# Side chain choices in a minibinder against a DUF6879 protein

The target is a DUF6879 domain-containing protein from Actinomycetes, and the sequence used here may be a single domain of it.

Target sequence: MKPITSAEFRSMFRPGSRAWHLELRDTYHVEDEDVPFDLWLRGIPDDFAWRKDWLSFMSEVTSAGTQVQRLRIVTEPLSDYMRWAMALDPGNIEAGEEVRYVPRAQVAERPLPAEDCWLFDDHLLVLSLFKPDGRGAGYAVEDDPEQLTLYRATRDDLWPRAVPYTEYRPATT

Starting minibinder, 64 residues: MSPEEQERKIKLLQGLQAAYHQSNSPEMKKKIKDLLKKIMKDPDIDLDAATEEFKRFVAEDEAQ

Co-folded model of the target and the binder:
């Protein structure tokens, strides 16, 4: 797989294309999220201004005709991180993302890919890499045909079964 | 802590959060994060001292 820059990654969001994003972890430790997440856990109000760069970019590409879809694979009851992610989702949706959830237990019968991804249409697979501790490790293009086949099959199976944010009611037990 | 002091604490934490995200210095981000944790951990925190420490961080970061 070939590492790419954030600028190269962002150039892949093109009018008329589909950008499908798979999130597999129950917890992440992204640098820009550490402080807002800690404050949220303590009940401190957040206006989410720190998200402006990403949300402005999403608004731009979705308004220009990119279909952006985000699938969150979750363990129920939700982790603190995923409860927080649900509180962030209205901003993503306002910026034009489609956001859906799949409880991990409901898809236990099938293998899941090892890495988070952005799948652009059927042909461009970008892995979102994370260290074991959940910190980001960048983006890489994956050109292995077996991996591309696995991710397309995962998208085509899970996206139709996934529950839209507005309908998703996480189990509490 | 009085309601006025609680409001000061919240405003200070929000200001530190904004400064954390605006900084391009890994060393400054660590200092800001450490001060945030100190304020959140200590119910008897001296808010005047914490505010002055925050102001010093902002001045230091702007000088970079």
């Amino acid at each position: 797989m070939k590492p790419i820059t954030s600028a190269e990654f962002r150039s892949m969001f093109r009018p008329g294309s589909r950008a499908w994003h798979l999130e597999l972890r129950d917890t992440y430790h992204v640098e820009d999220e550490d402080v807002p997440f800690d404050l949220w856990l303590r009940g401190i109000p957040d206006d989410f201004a720190w998200r402006k760069d990403w949300l402005s970019f999403m608004s731009e590409v979705t308004s220009a005709g990119t279909q952006v879809q985000r699938l969150r694979i979750v363990t129920e009851p939700l982790s603190d991180y995923m409860r927080w992610a649900m509180a962030l989702d209205p901003g993503n949706i306002e910026a034009g993302e489609e956001v859906r959830y799949v409880p991990r237990a409901q898809v236990a019968e099938r293998p899941l890919p090892a890495e988070d991804c952005w799948l652009f249409d059927d042909h461009l697979l970008v892995l979102s890499l994370f260290k074991p501790d959940g910190r980001g490790a960048g983006y890489a293009v994956e050109d292995d045909p077996e991996q591309l086949t696995l991710y397309r099959a995962t998208r085509d199976d899970l996206w139709p079964r996934a529950v839209p944010y507005t309908e998703y009611r996480p189990a509490t037990t | 802590m009085s309601p006025e002091e609680q409001e000061r604490k919240i405003k200070l934490l929000q200001g530190l959060q904004a400064a954390y995200h605006q900084s391009n210095s890994p060393e400054m981000k660590k200092k800001i994060k450490d001060l945030l944790k100190k304020i959140m951990k200590d119910p008897d925190i001296d808010l005047d001292a914490a505010t002055e420490e925050f102001k010093r961080f902002v001045a230091e970061d702007e000088a970079q």

The site comprises the target's helical residues E31, D32, D34, V35, P36, D38, L39, R42 and W50, along with loop residues I44, P45 and D46. The binder faces it with helices 1 and 2.

All structures and outcomes here are computed predictions, not measurements. Each mutant is compared with its parent, the best design up to that point.

## 1. Q17→I

What happens when Q17, on binder helix 1, becomes isoleucine?

The mutant scores below the parent. Q17 lies against the target's V35, P36 and L39, which might seem to invite a hydrophobic residue, yet the mutant cannot be placed reliably on the target. Isoleucine may branch too near the backbone to fit, though no contacts confirm this. Q17 stays.

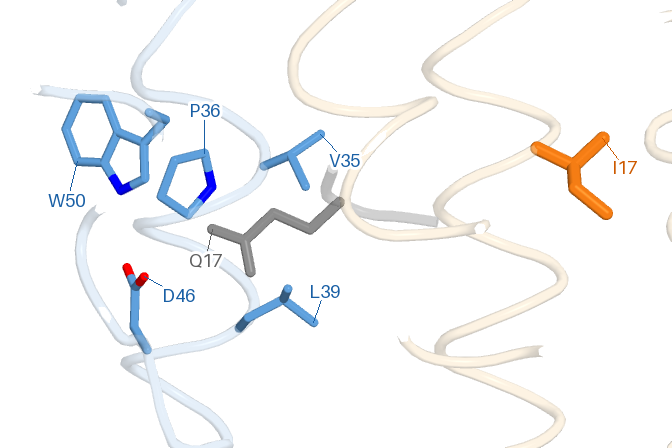
Q17→I laid onto the parent's pose near target V35, P36, L39, D46 and W50, with the old side chain gray, the new one orange and target residues blue. These views use one predicted model apiece and draw its polar contacts as dashes; some don't hold up in repeat predictions, and the text doesn't count them.

## 2. L13→F

How does phenylalanine fare in place of L13 on helix 1?

L13→F is less likely to bind, by the model. Leucine nestles against the target's L39 and I44, whereas the mutant has no dependable docked position. Both side chains are hydrophobic, so the ring's size or shape is the likelier problem. L13 is kept.

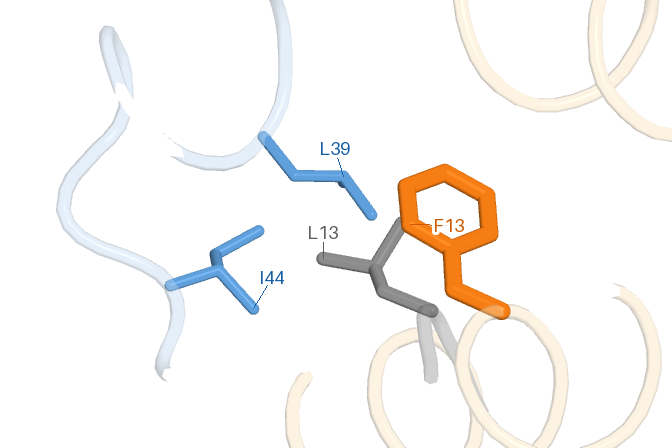
L13→F beside target L39 and I44.

## 3. M40→L

What does exchanging M40 for leucine do on helix 2?

It is predicted to stabilize the complex. Methionine touches the target's L39 and R42. Leucine keeps both, reaches D38 and adds a backbone hydrogen bond to R42, although binder H21 slips away from target D32 and P36. The shorter, less flexible side chain may let this end of the helix settle closer. M40→L is carried forward.

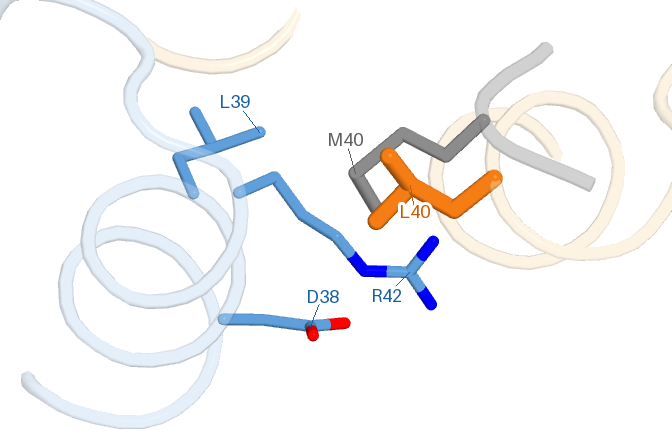
M40→L with target D38, L39 and R42.

## 4. K41→A

Does trimming the neighboring K41 to alanine matter?

Yes, the mutant scores above the parent. Neither residue holds a lasting contact with the target, so the interface does not explain the gain. Alanine's preference for helices could help helix 2 hold its shape. The parent is now M40→L + K41→A.

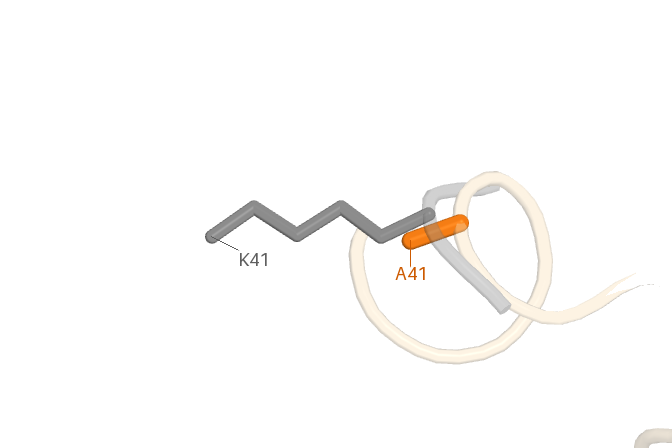
K41→A, with no target residue near enough to draw.

## 5. K33→R

What follows when K33 on helix 2 becomes arginine, keeping its charge?

The mutant scores far below the parent. Like lysine, arginine forms a salt bridge with target D34 and rests on V35, and binder K37 even gains a salt bridge to target D38. These contacts leave the drop unexplained, but charge alone is evidently not enough. K33 remains.

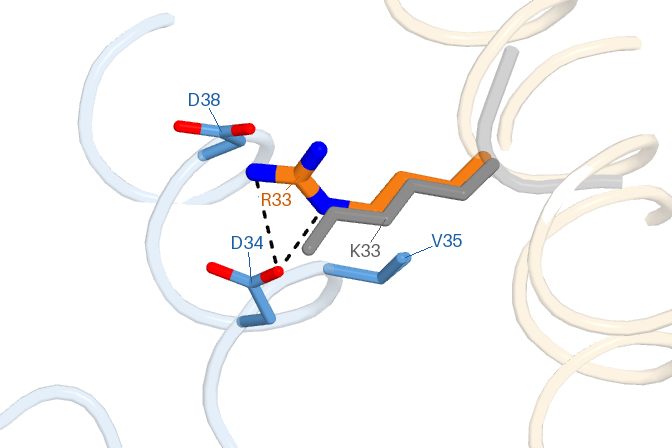
K33→R near target D34, V35 and D38.

## 6. H21→Y

How does tyrosine compare with H21 on helix 1?

H21→Y is predicted to destabilize the complex greatly. Histidine touches the target's W50, and tyrosine reaches D32 as well. Elsewhere, binder I10 leaves target I44, binder Y20 loses its hydrogen bond to the backbone of target E31, and binder L36 moves from target L39 to V35. Making room for tyrosine may shift the binder along the site. The parent is unchanged.

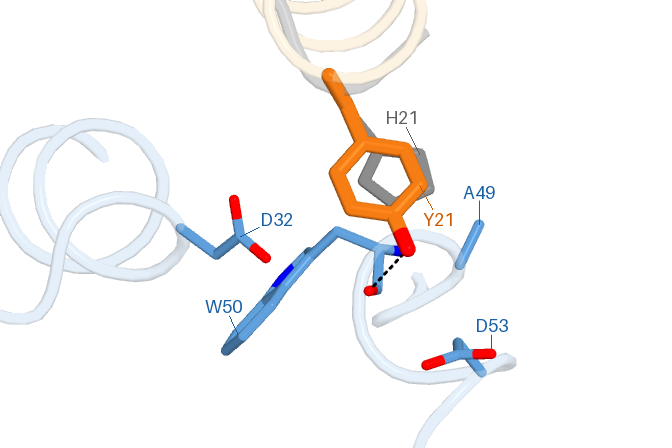
H21→Y among target D32, A49, W50 and D53.

## 7. K33→E

What if the charge at binder position 33 is reversed?

K33→E is less likely to bind, by the model. Glutamate still leans on target V35, but the salt bridge to D34 is gone, and repulsion from this acidic stretch probably adds to the cost. Since arginine kept the bridge and fell further, lysine's shape seems to matter along with its charge. The mutation is dropped.

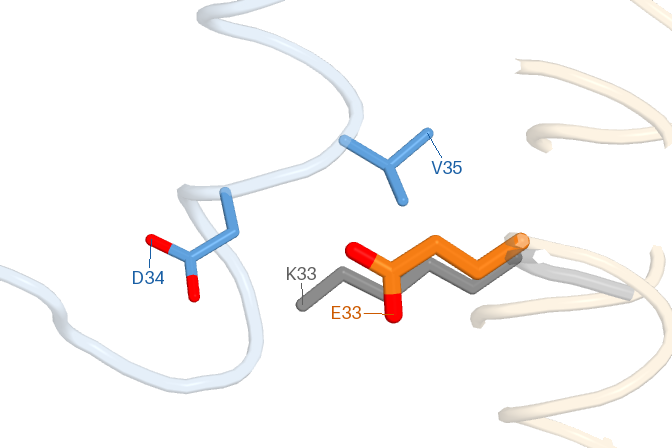
K33→E beside target D34 and V35.

## 8. L40→Q

What is the effect of a polar glutamine in place of binder L40?

The mutant scores far below the parent. Glutamine hydrogen bonds to the target's D38 and R42 and still lies along R42, but gives up leucine's contact with L39 and its backbone hydrogen bond. Exposed hydrogen bonds compete with water, so they probably cannot repay the lost hydrophobic contact, which methionine also supplied. L40 stays.

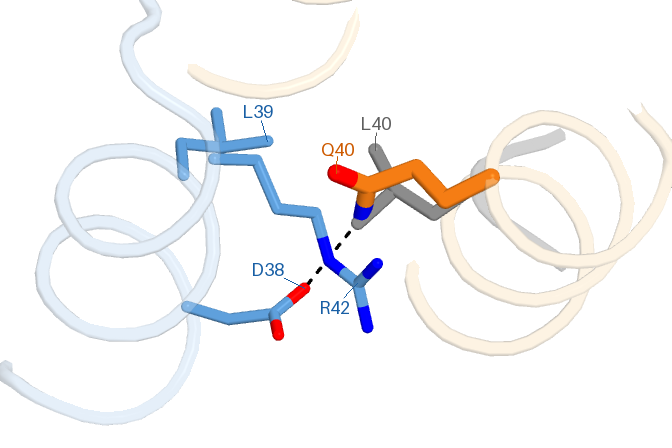
L40→Q with target D38, L39 and R42.

## 9. L13→Q

How does the same exchange play out at L13 on helix 1?

L13→Q is much less likely to bind, by the model. Leucine's fit against target L39 and I44 gives way to an uncertain placement of the binder. Glutamine is close to leucine in size, which suggests that its polar amide is what suits this hydrophobic patch poorly. Leucine is retained.

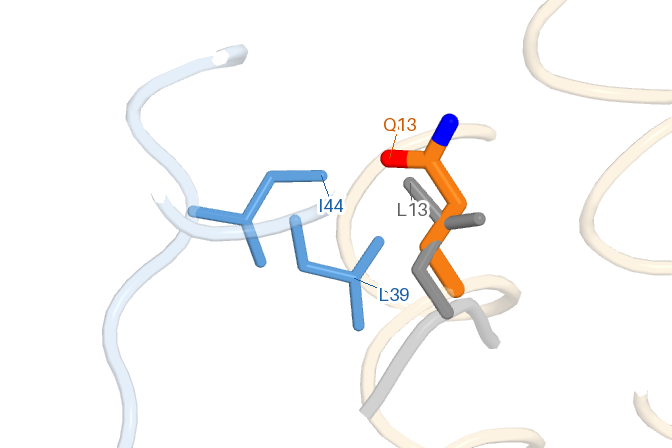
L13→Q next to target L39 and I44.

## 10. H21→F

What does phenylalanine do in place of binder H21?

It is predicted to stabilize the complex greatly. Where histidine meets only the target's W50, phenylalanine spans D32, P36 and W50. Binder L40 also picks up target D38, while binder Y20 loses its hydrogen bond to the backbone of target E31.

A nonpolar ring plausibly suits the proline and tryptophan surfaces. Tyrosine differs only by a hydroxyl yet misses P36, so that group may keep the ring from seating. The parent becomes H21→F + M40→L + K41→A.

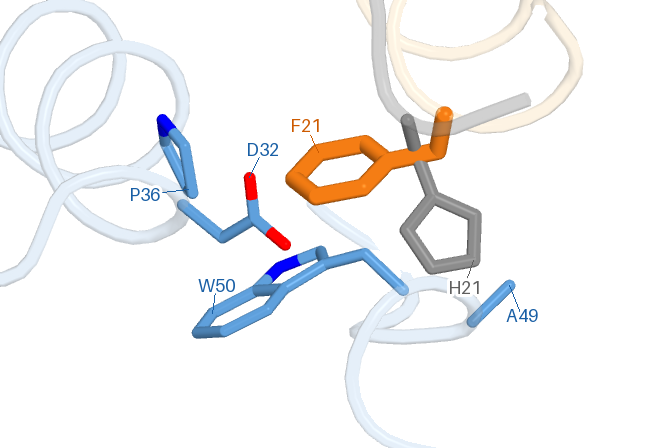
H21→F among target D32, P36, A49 and W50.

## 11. F21→W

What happens if the ring at binder position 21 grows to tryptophan?

The mutant scores far below the parent. Tryptophan keeps target D32 and W50 but loses P36. Along helix 1, L13 parts from target I44, and Q17 and Y20 from target V35. New polar links, from binder K33 to the backbone of target E31 and from binder K37 to target D34, do not compensate. The larger ring probably pushes helix 1 out of place, and F21 stays.

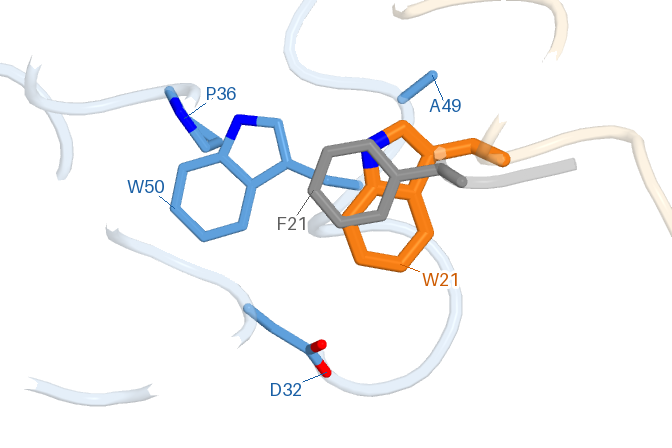
F21→W with target D32, P36, A49 and W50.

## 12. F21→V

And if binder F21 shrinks to valine?

The mutant scores about level with the parent. Valine reaches the same target residues, D32, P36 and W50. Around it, binder I10 trades target I44 for P45, and binder Q14 and Q17 gain target D47 and W50, respectively. Binder L13 loses target L39, and binder L40 loses target D38. The gains and losses seem to balance, so an aromatic ring is apparently not essential. With no clear advantage to valine, the parent keeps F21.

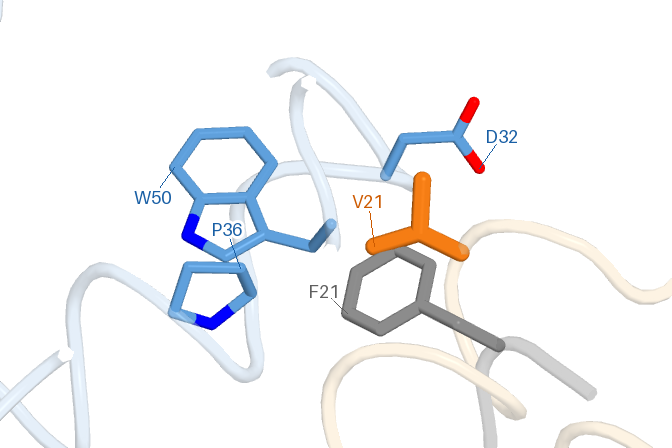
F21→V beside target D32, P36 and W50.

## 13. L36→E

What comes of replacing L36 on helix 2 with glutamate?

L36→E is predicted to destabilize the complex greatly. Leucine rests on the target's L39, but the mutant docks differently, with glutamate touching and hydrogen bonding to target Y165. A carboxylate is probably unwelcome against L39 and near the site's acidic residues, which could explain the move. L36 is kept.

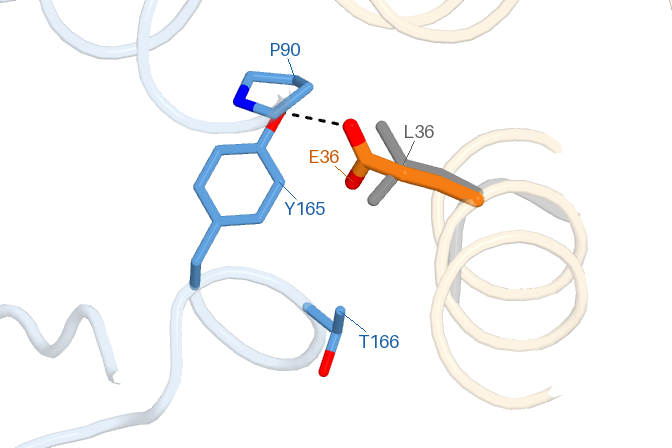
L36→E, with the parent binder laid onto the new pose, near target P90, Y165 and T166.

## 14. F21→M

How does a flexible methionine compare with binder F21?

F21→M scores below the parent. It too contacts target D32, P36 and W50. Nearby, binder Y20 hydrogen bonds to the backbone of target E31 and touches D32, while binder K29 forms a salt bridge with that aspartate. Farther away, binder L40 loses target D38 and its backbone hydrogen bond to R42. That loss, or the cost of ordering a flexible chain, may outweigh the gains. F21 remains.

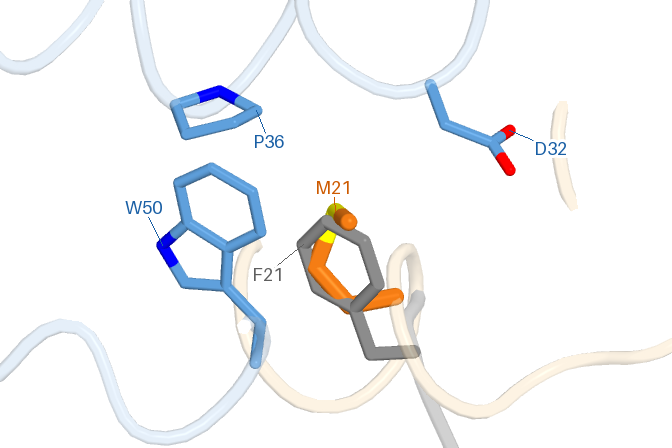
F21→M near target D32, P36 and W50.

## 15. I10→Y

What does tyrosine do in place of I10 on helix 1?

The mutant is much less likely to bind, by the model. Either residue lies against the target's I44, and the only contact lost is between binder L40 and target D38. That hardly accounts for so large a drop, though the bulky ring may sit awkwardly against the loop. I10 stays.

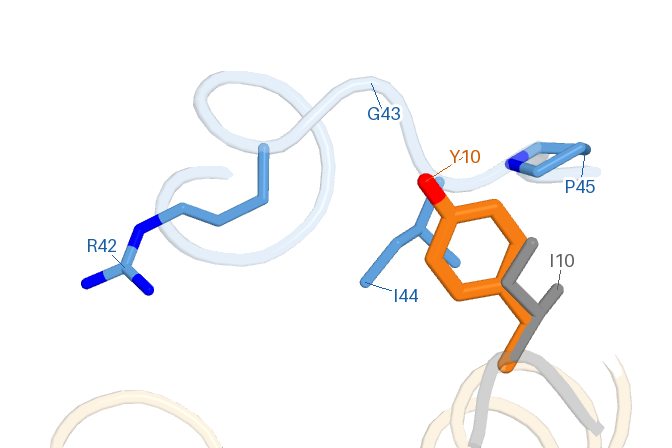
I10→Y beside target R42, G43, I44 and P45.

## 16. L13→Y

How does tyrosine fare one helical turn along, at binder L13?

L13→Y scores far below the parent. Leucine covers target L39 and I44, while this mutant yields no trustworthy arrangement of the complex. Taken with phenylalanine and glutamine, the result suggests that the position tolerates neither a large ring nor polarity, and tyrosine brings both. The mutation is not kept.

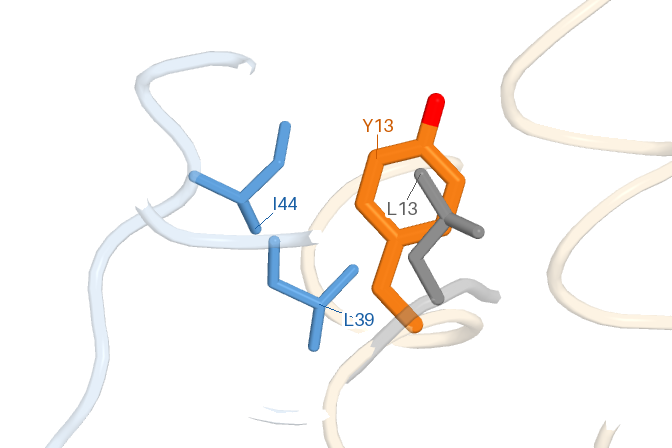
L13→Y with target L39 and I44.

## The best design and what the target wants

The best design of the series is H21→F + M40→L + K41→A. It scores far above the starting design, and its interface is predicted with confidence.

Final sequence: MSPEEQERKIKLLQGLQAAYFQSNSPEMKKKIKDLLKKILADPDIDLDAATEEFKRFVAEDEAQ

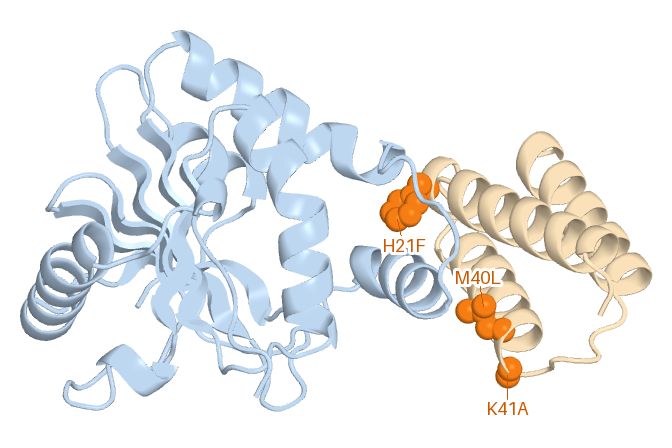
The whole final complex, with the target pale blue, the binder pale orange and the side chains that differ from the start as orange spheres.

The predictions favor aliphatic side chains over the target's L39 and I44: isoleucine at binder position 10 and leucine at 13, 36 and 40. At binder position 21 they favor a nonpolar residue that meets both P36 and W50 of the target. Phenylalanine and valine serve about equally there, and methionine less well.

Polar contacts surround this core. Lysine is the preferred residue of those tried at binder position 33, opposite target D34. Binder Q17, favored over isoleucine, lies across target V35, P36 and L39 and hydrogen bonds to D46. The final model also pairs binder Q14 with the backbone of target P45, binder K37 with target D38 and binder Y20 with target V35, though no mutant tests those positions. Just off the interface, alanine is favored over lysine at binder position 41.

In the binder, the predictions argue against tyrosine at 10, aromatic rings at 13, tyrosine or tryptophan at 21, arginine or glutamate at 33, and polar replacements for the interface leucines, even where these offer new hydrogen bonds.